# A minibinder against Lachnospiraceae flavodoxin

Target, a flavodoxin from Lachnospiraceae (possibly one domain of the protein): MKEKSMMRYKVVFASRTGNTELLAKKIYHAIDDPSKDIERISSSTSAFDADVYLVGFWVDRGTCSPEVMDFLDSIHNKDVILFGTCGTGQDEIYYNRLTRMISGLVPGDNRYLGTYLCQGKMPMTVRKRYEEWLKDEKMAARAEYMIRNFDEALLHPNEQDLDCAVGFVHRMLEKCSLSGGRELNTKE

Starting binder, 65 residues: VDEEEEKEEILYIIRQFVKRVKKRDKEQQEKLLEVLVEVAIENGLLKILGMSEEQLKKYFKKLLQ

Folding the sequences together gives this model.
Amino acid sequence: MKEKSMMRYKVVFASRTGNTELLAKKIYHAIDDPSKDIERISSSTSAFDADVYLVGFWVDRGTCSPEVMDFLDSIHNKDVILFGTCGTGQDEIYYNRLTRMISGLVPGDNRYLGTYLCQGKMPMTVRKRYEEWLKDEKMAARAEYMIRNFDEALLHPNEQDLDCAVGFVHRMLEKCSLSGGRELNTKE
Amino acid sequence: VDEEEEKEEILYIIRQFVKRVKKRDKEQQEKLLEVLVEVAIENGLLKILGMSEEQLKKYFKKLLQ
């Protein structure tokens, strides 16, 4: 069992197909402080060995995975930054809803700083399900939309998504203030 | 994928989410319930679960009790 010194930043993520892992690695490298770590969520993942947690999740049918829910629930008295991937394309209203829902899992004694979401490719089993929905007259128009979204999602996460993630990280680091100097109480 | 298995998968995840929501104060619970319903509708979960919007709201409220 390794003994871990306190880090300034820790990137912690769950990823099923690699979308979120790609994003997590880009975010990790965007942190300009050497006091940083990155870890895939496991039963041994600590929530008390860093000042700032950047927690990565993937969205499946409107929610994050239970392992992410458990990890978020374990964070107390820290700065928390969220990031994730979902199959639904860039939809500001929907992304705001996802953000409100998932950030609501962060215990209230933490400082929630922000969330970044981008589209990520989905497995073919999802497309095949929508193709079956085409056979249902009540669902056909929705199924056509979901198939178009699926096909767009195959292009993501792309380089622009990753560049936006870097911009997001720089903005979150400014809110943390310890990376840039003496300001510790940045407004939300 | 088996329709019943997918439904059970979704219900399990919803129950896990609501379990954590129960730890929040009542005002936050109500806000999260509203968002959860909206997100479920947007993801086509009514069709998968075989529920109306009103049945889904009732189910979520029951889980919060």

The site centered on a largely nonpolar target surface formed by M69, Y94, L98, M101 and L105. Around it lay the target's acidic D70 and D73, its basic R61, R97 and R100, and a patch at W133 and M139. The binder met this surface with its first three helices and a loop.

All structures and outcomes here were computed, not measured in experiments. Each candidate was built on, and compared with, the parent, meaning the best design up to that point. Edited positions always belong to the binder.

## The W133 patch and the R61 edge

The first candidate carried K47→Y in helix 3, where the lysine had formed a salt bridge with target D136 and rested against M139. This edit was predicted to boost binding and was carried forward. The tyrosine packed against target W133, D136 and M139 and hydrogen-bonded to D136. Its ring probably covered more of the patch, while its hydroxyl still gave the aspartate a partner.

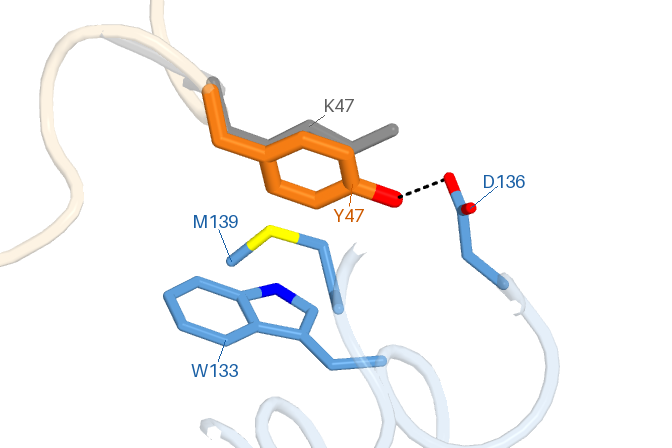
K47→Y beside target W133, D136 and M139, with the old side chain in gray, the new one in orange and target residues in blue. Only one of the repeated predictions is pictured each time, with dashes for its possible hydrogen bonds; the text goes by what most predictions agree on, which may be fewer bonds.

E9→D shortened a helix 1 glutamate that, in this parent's model, only grazed target R61. The candidate ranked level with the parent, which was retained. The aspartate kept the same charge and the same marginal contact, so little had changed.

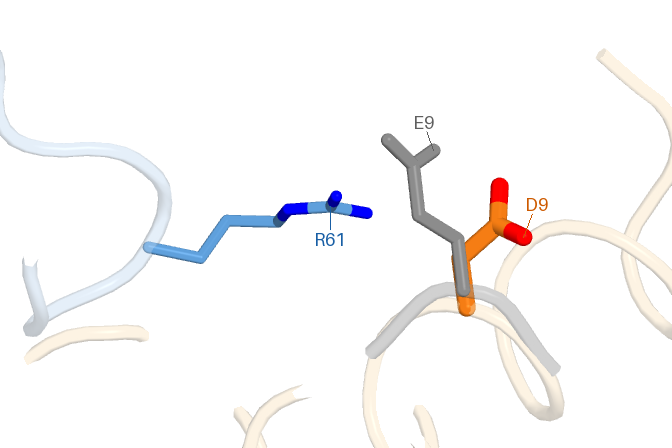
E9→D near target R61.

## Helix 2 and its helix 1 neighbors

In E6→Q + L32→W, the helix 1 glutamate had made salt bridges with target R61 and R129, and the helix 2 leucine had lain against target M101 and G104. The pair was expected to reduce affinity and was dropped. Q6 hardly reached the arginines. W32 kept the leucine's partners, but binder Q16, K23 and L36 lost packing, while R20 and R24 gained some on target L105. Lost charge pairing or a bulky ring shifting the helices could each explain the result.

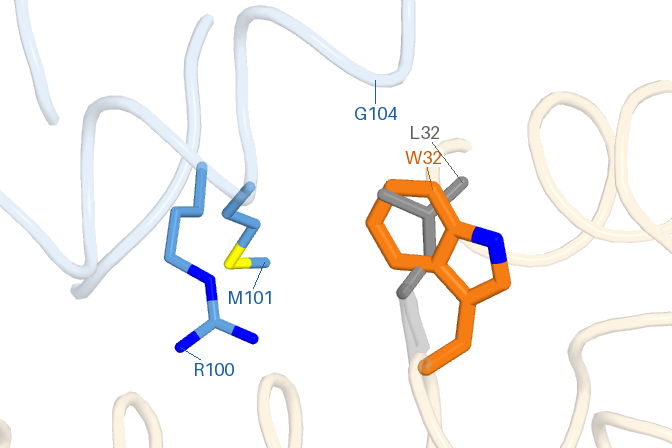
L32→W beside target R100, M101 and G104.

L32→K + E42→L replaced that leucine again, along with a helix 2 glutamate. E42 had packed on target Y94, paired with R97 and bonded through its backbone to R142, but sat close to the like charge of D91. This candidate ranked worse and was set aside. K32 traded its packing for a hydrogen bond to the target's R100 backbone, and L42 kept the Y94 and R142 contacts without the salt bridge. A charge may fit poorly beside target M101, though the two edits were not separated.

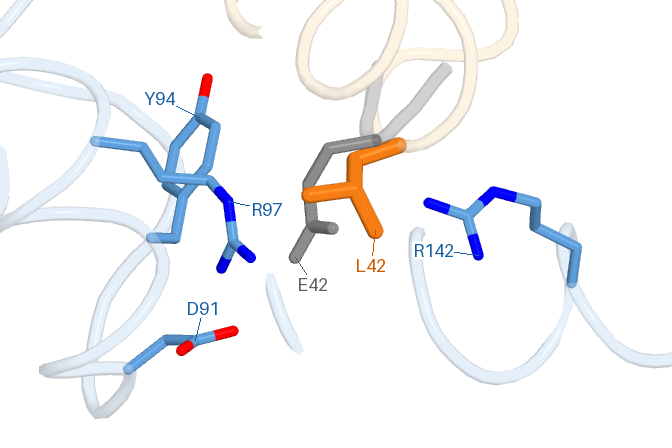
E42→L among target D91, Y94, R97 and R142.

I13→T altered a helix 1 residue that only brushed target T63, C64 and M69. Predicted binding was unchanged, and the parent stayed. The threonine touched the same residues just as lightly, suggesting that the isoleucine had contributed little.

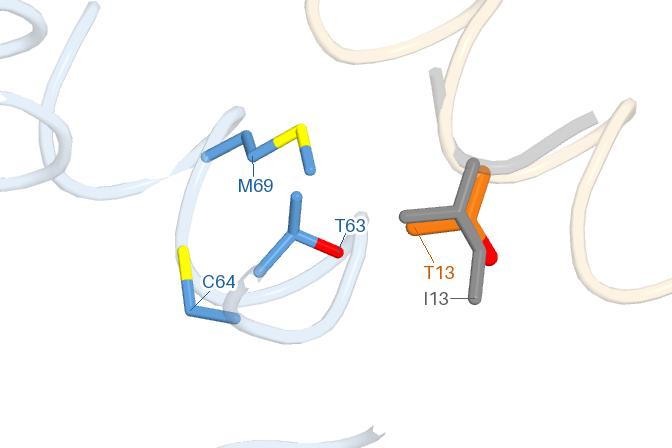
I13→T near target T63, C64 and M69.

Q28→K + E42→F combined a helix 2 position lacking any stable target contact with the glutamate next to target D91, Y94 and R97. Together they were expected to enhance affinity, and the candidate became the parent. K28 also stayed clear of the target. F42 packed against target T88, D91 and Y94 and kept the backbone bond to R142, while binder I13 and V39 gained contact with target P66 and L98, respectively. Broader packing and relief of the repulsion from D91 plausibly outweighed the lost salt bridge, but neither edit was tested alone.

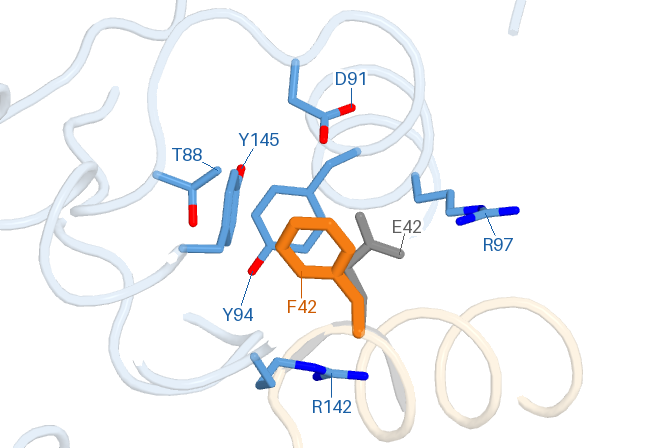
E42→F among target T88, D91, Y94, R97, R142 and Y145.

## Helix 1 along M69 and R61

R20→I replaced an arginine that had leaned on target M69 and formed a salt bridge with D70. The candidate ranked better and took over as parent. The isoleucine packed against target M69, D73 and L105, although binder I13 lost its contact with target T63. A compact nonpolar side chain apparently suited the surface between M69 and L105 better than a long, charged one.

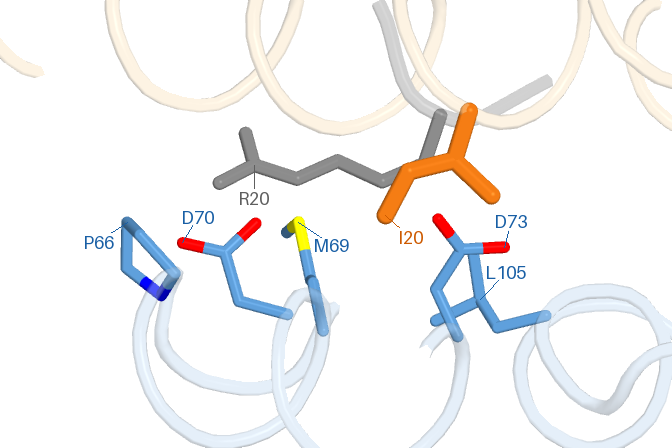
R20→I beside target P66, M69, D70, D73 and L105.

E9→L + L32→I came next. In this parent, E9 paired with target R61 but lay near the acidic D60, and L32 still touched target M101 and G104. The edits had no appreciable effect on predicted affinity and were not kept. L9 made no lasting contact, and I32 touched only G104, so the M101 contact from this position seemed dispensable.

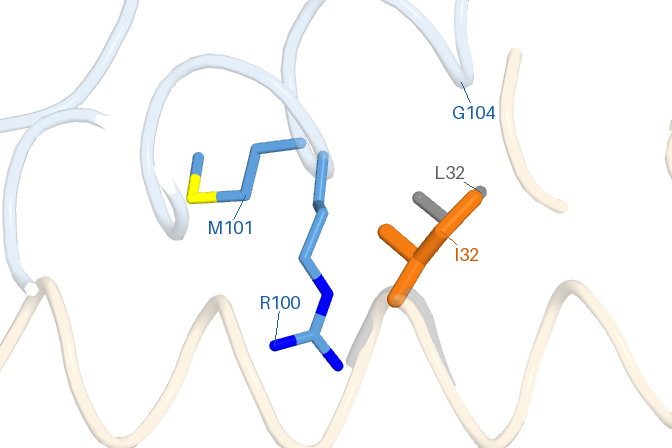
L32→I beside target R100, M101 and G104.

E9→L was then tried alone, removing the same glutamate from beside target D60 and R61. It ranked about the same as the parent, which remained in place. The leucine again did not engage the target, and binder I13 regained target T63. Losing an attraction and a repulsion together may have roughly canceled out.

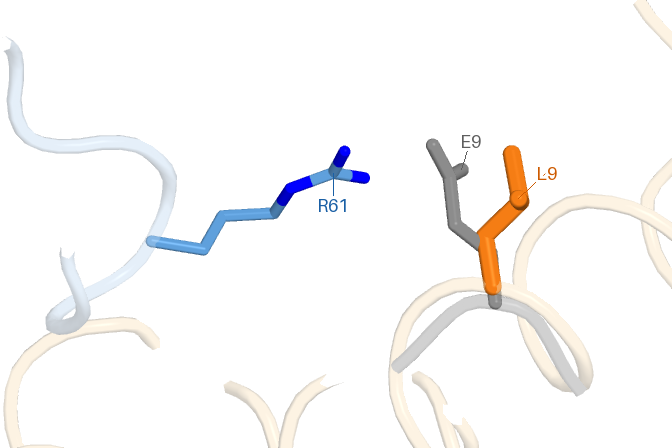
E9→L near target R61.

## Around G62 and R97

I13→R + N43→D changed the isoleucine skimming target T63, C64, P66 and M69, and a helix 2 asparagine that packed on target R61 and hydrogen-bonded to Y94. Binding was predicted neither to rise nor to fall, and the pair was left behind. R13 bonded to target T63 and the D60 backbone and touched P66, but approached the positive R61. D43 kept the asparagine's contacts and added packing and a bond to the target's G62 backbone. Binder L32, L36 and V39 each lost a packing contact, which may have offset the new bonds.

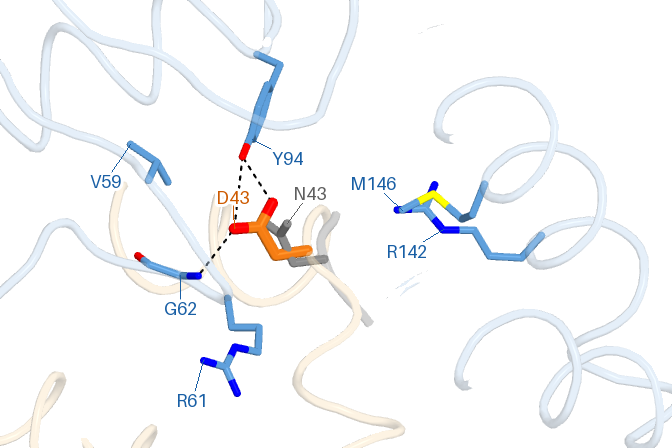
N43→D among target V59, R61, G62, Y94, R142 and M146.

E38→Q neutralized a helix 2 glutamate that had both packed against and formed a salt bridge with target R97. The ranking held steady, so the parent did too. The glutamine still lay against R97 and hydrogen-bonded to it, evidently an adequate substitute for the charge pair.

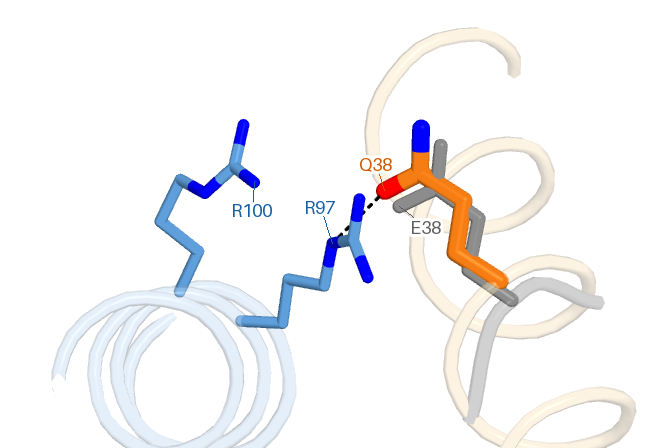
E38→Q beside target R97 and R100.

## Helices 3 and 4 and the rim of the site

L32→I + L45→Y changed the leucine on target M101 and G104 and a helix 3 leucine resting on target R61. Expected affinity stayed about the same, and neither edit was adopted. I32 again touched only G104, Y45 exchanged packing for a hydrogen bond to the R61 backbone, and binder R24 picked up target P107. These looked like roughly even trades.

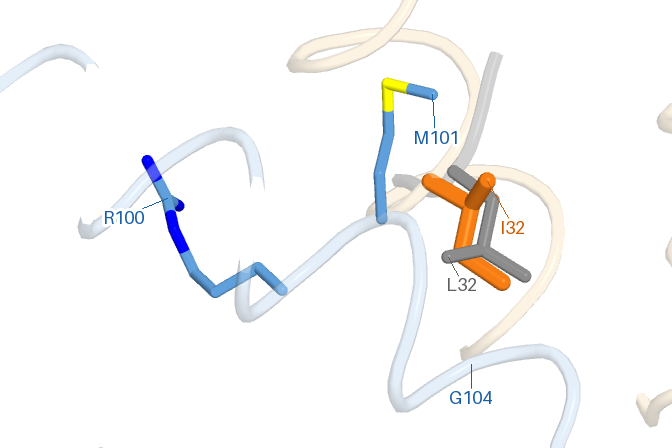
L32→I beside target R100, M101 and G104.

K58→E reversed a charge in helix 4 that had no steady partner on the target. The candidate tied with the parent and was not kept. The glutamate made no contact either, consistent with a position outside the interface.

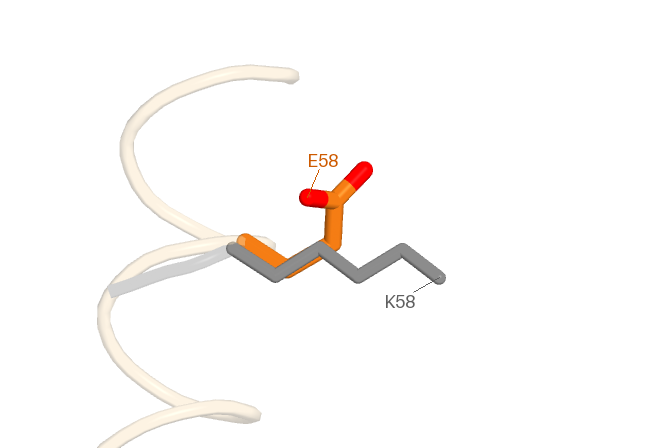
K58→E, with no target residue close enough to be drawn.

Q16→D replaced a helix 1 glutamine that packed against target P66. The edit was predicted to diminish binding and was discarded. The aspartate only grazed target P66 and M69. It was probably too short to preserve the packing, and its charge offered little to those nonpolar residues.

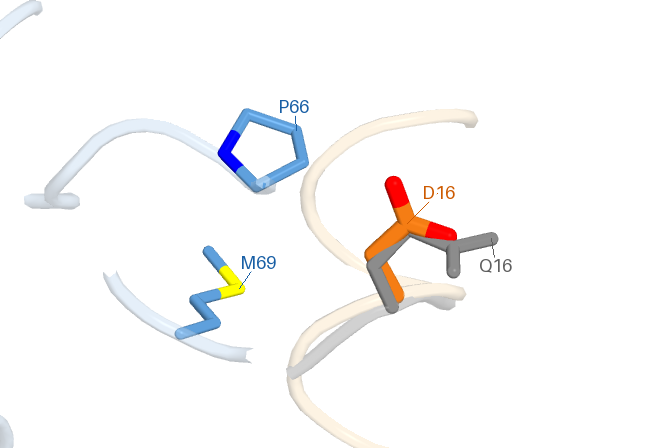
Q16→D near target P66 and M69.

R24→A + Y47→M altered two well-connected residues. The loop arginine had paired with target D73 and bonded to the backbone of G104 and L105, while the tyrosine had covered target W133, D136, K138 and M139 and bonded to D136. The candidate ranked worse, leaving the parent in place. A24 lost all steady contact, and M47 kept only M139. New contacts from binder K28 to target G104 evidently did not compensate, though the cost could not be assigned to either edit.

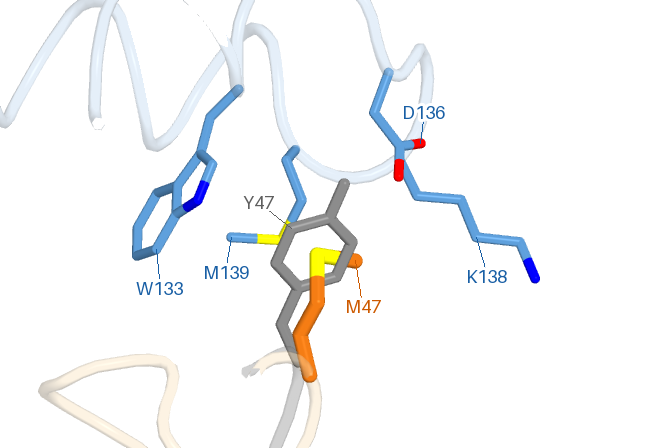
Y47→M beside target W133, D136, K138 and M139.

## The resulting interface

The best design carried R20→I + Q28→K + E42→F + K47→Y. It ranked far better than the start, and its interface was predicted with confidence.

Its sequence: VDEEEEKEEILYIIRQFVKIVKKRDKEKQEKLLEVLVEVAIFNGLLYILGMSEEQLKKYFKKLLQ

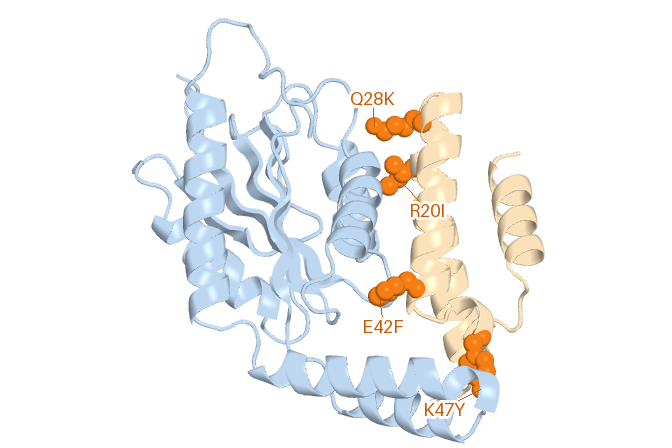
The final complex, with the target in pale blue, the binder in pale orange and side chains that differ from the start as orange spheres.

## What the target wants

The predictions favored nonpolar coverage of the target's M69, L98, M101 and L105. Binder F17, L32, V35, L36 and V39 supplied the core, although only L32 among them was varied. The clearest gains came from a branched nonpolar residue at binder position 20 and a tyrosine at 47, reaching target W133 and D136. A phenylalanine at 42, against target T88 and Y94, was also favored, in company with K28.

At the rim, the models supported keeping binder Q16 on target P66 and, less certainly, E6 at target R61 and R129 and R24 at target D73 and the G104–L105 backbone. Binder positions 9, 13, 38, 43, 45 and 58 tolerated the substitutions tried, without benefit.

The predictions argued against aspartate at binder position 16. On the evidence of paired edits only, they also disfavored tryptophan or lysine at 32 and stripping the contacts from 24 and 47. Salt bridges were not automatically worth keeping: every improvement gave one up for broader packing.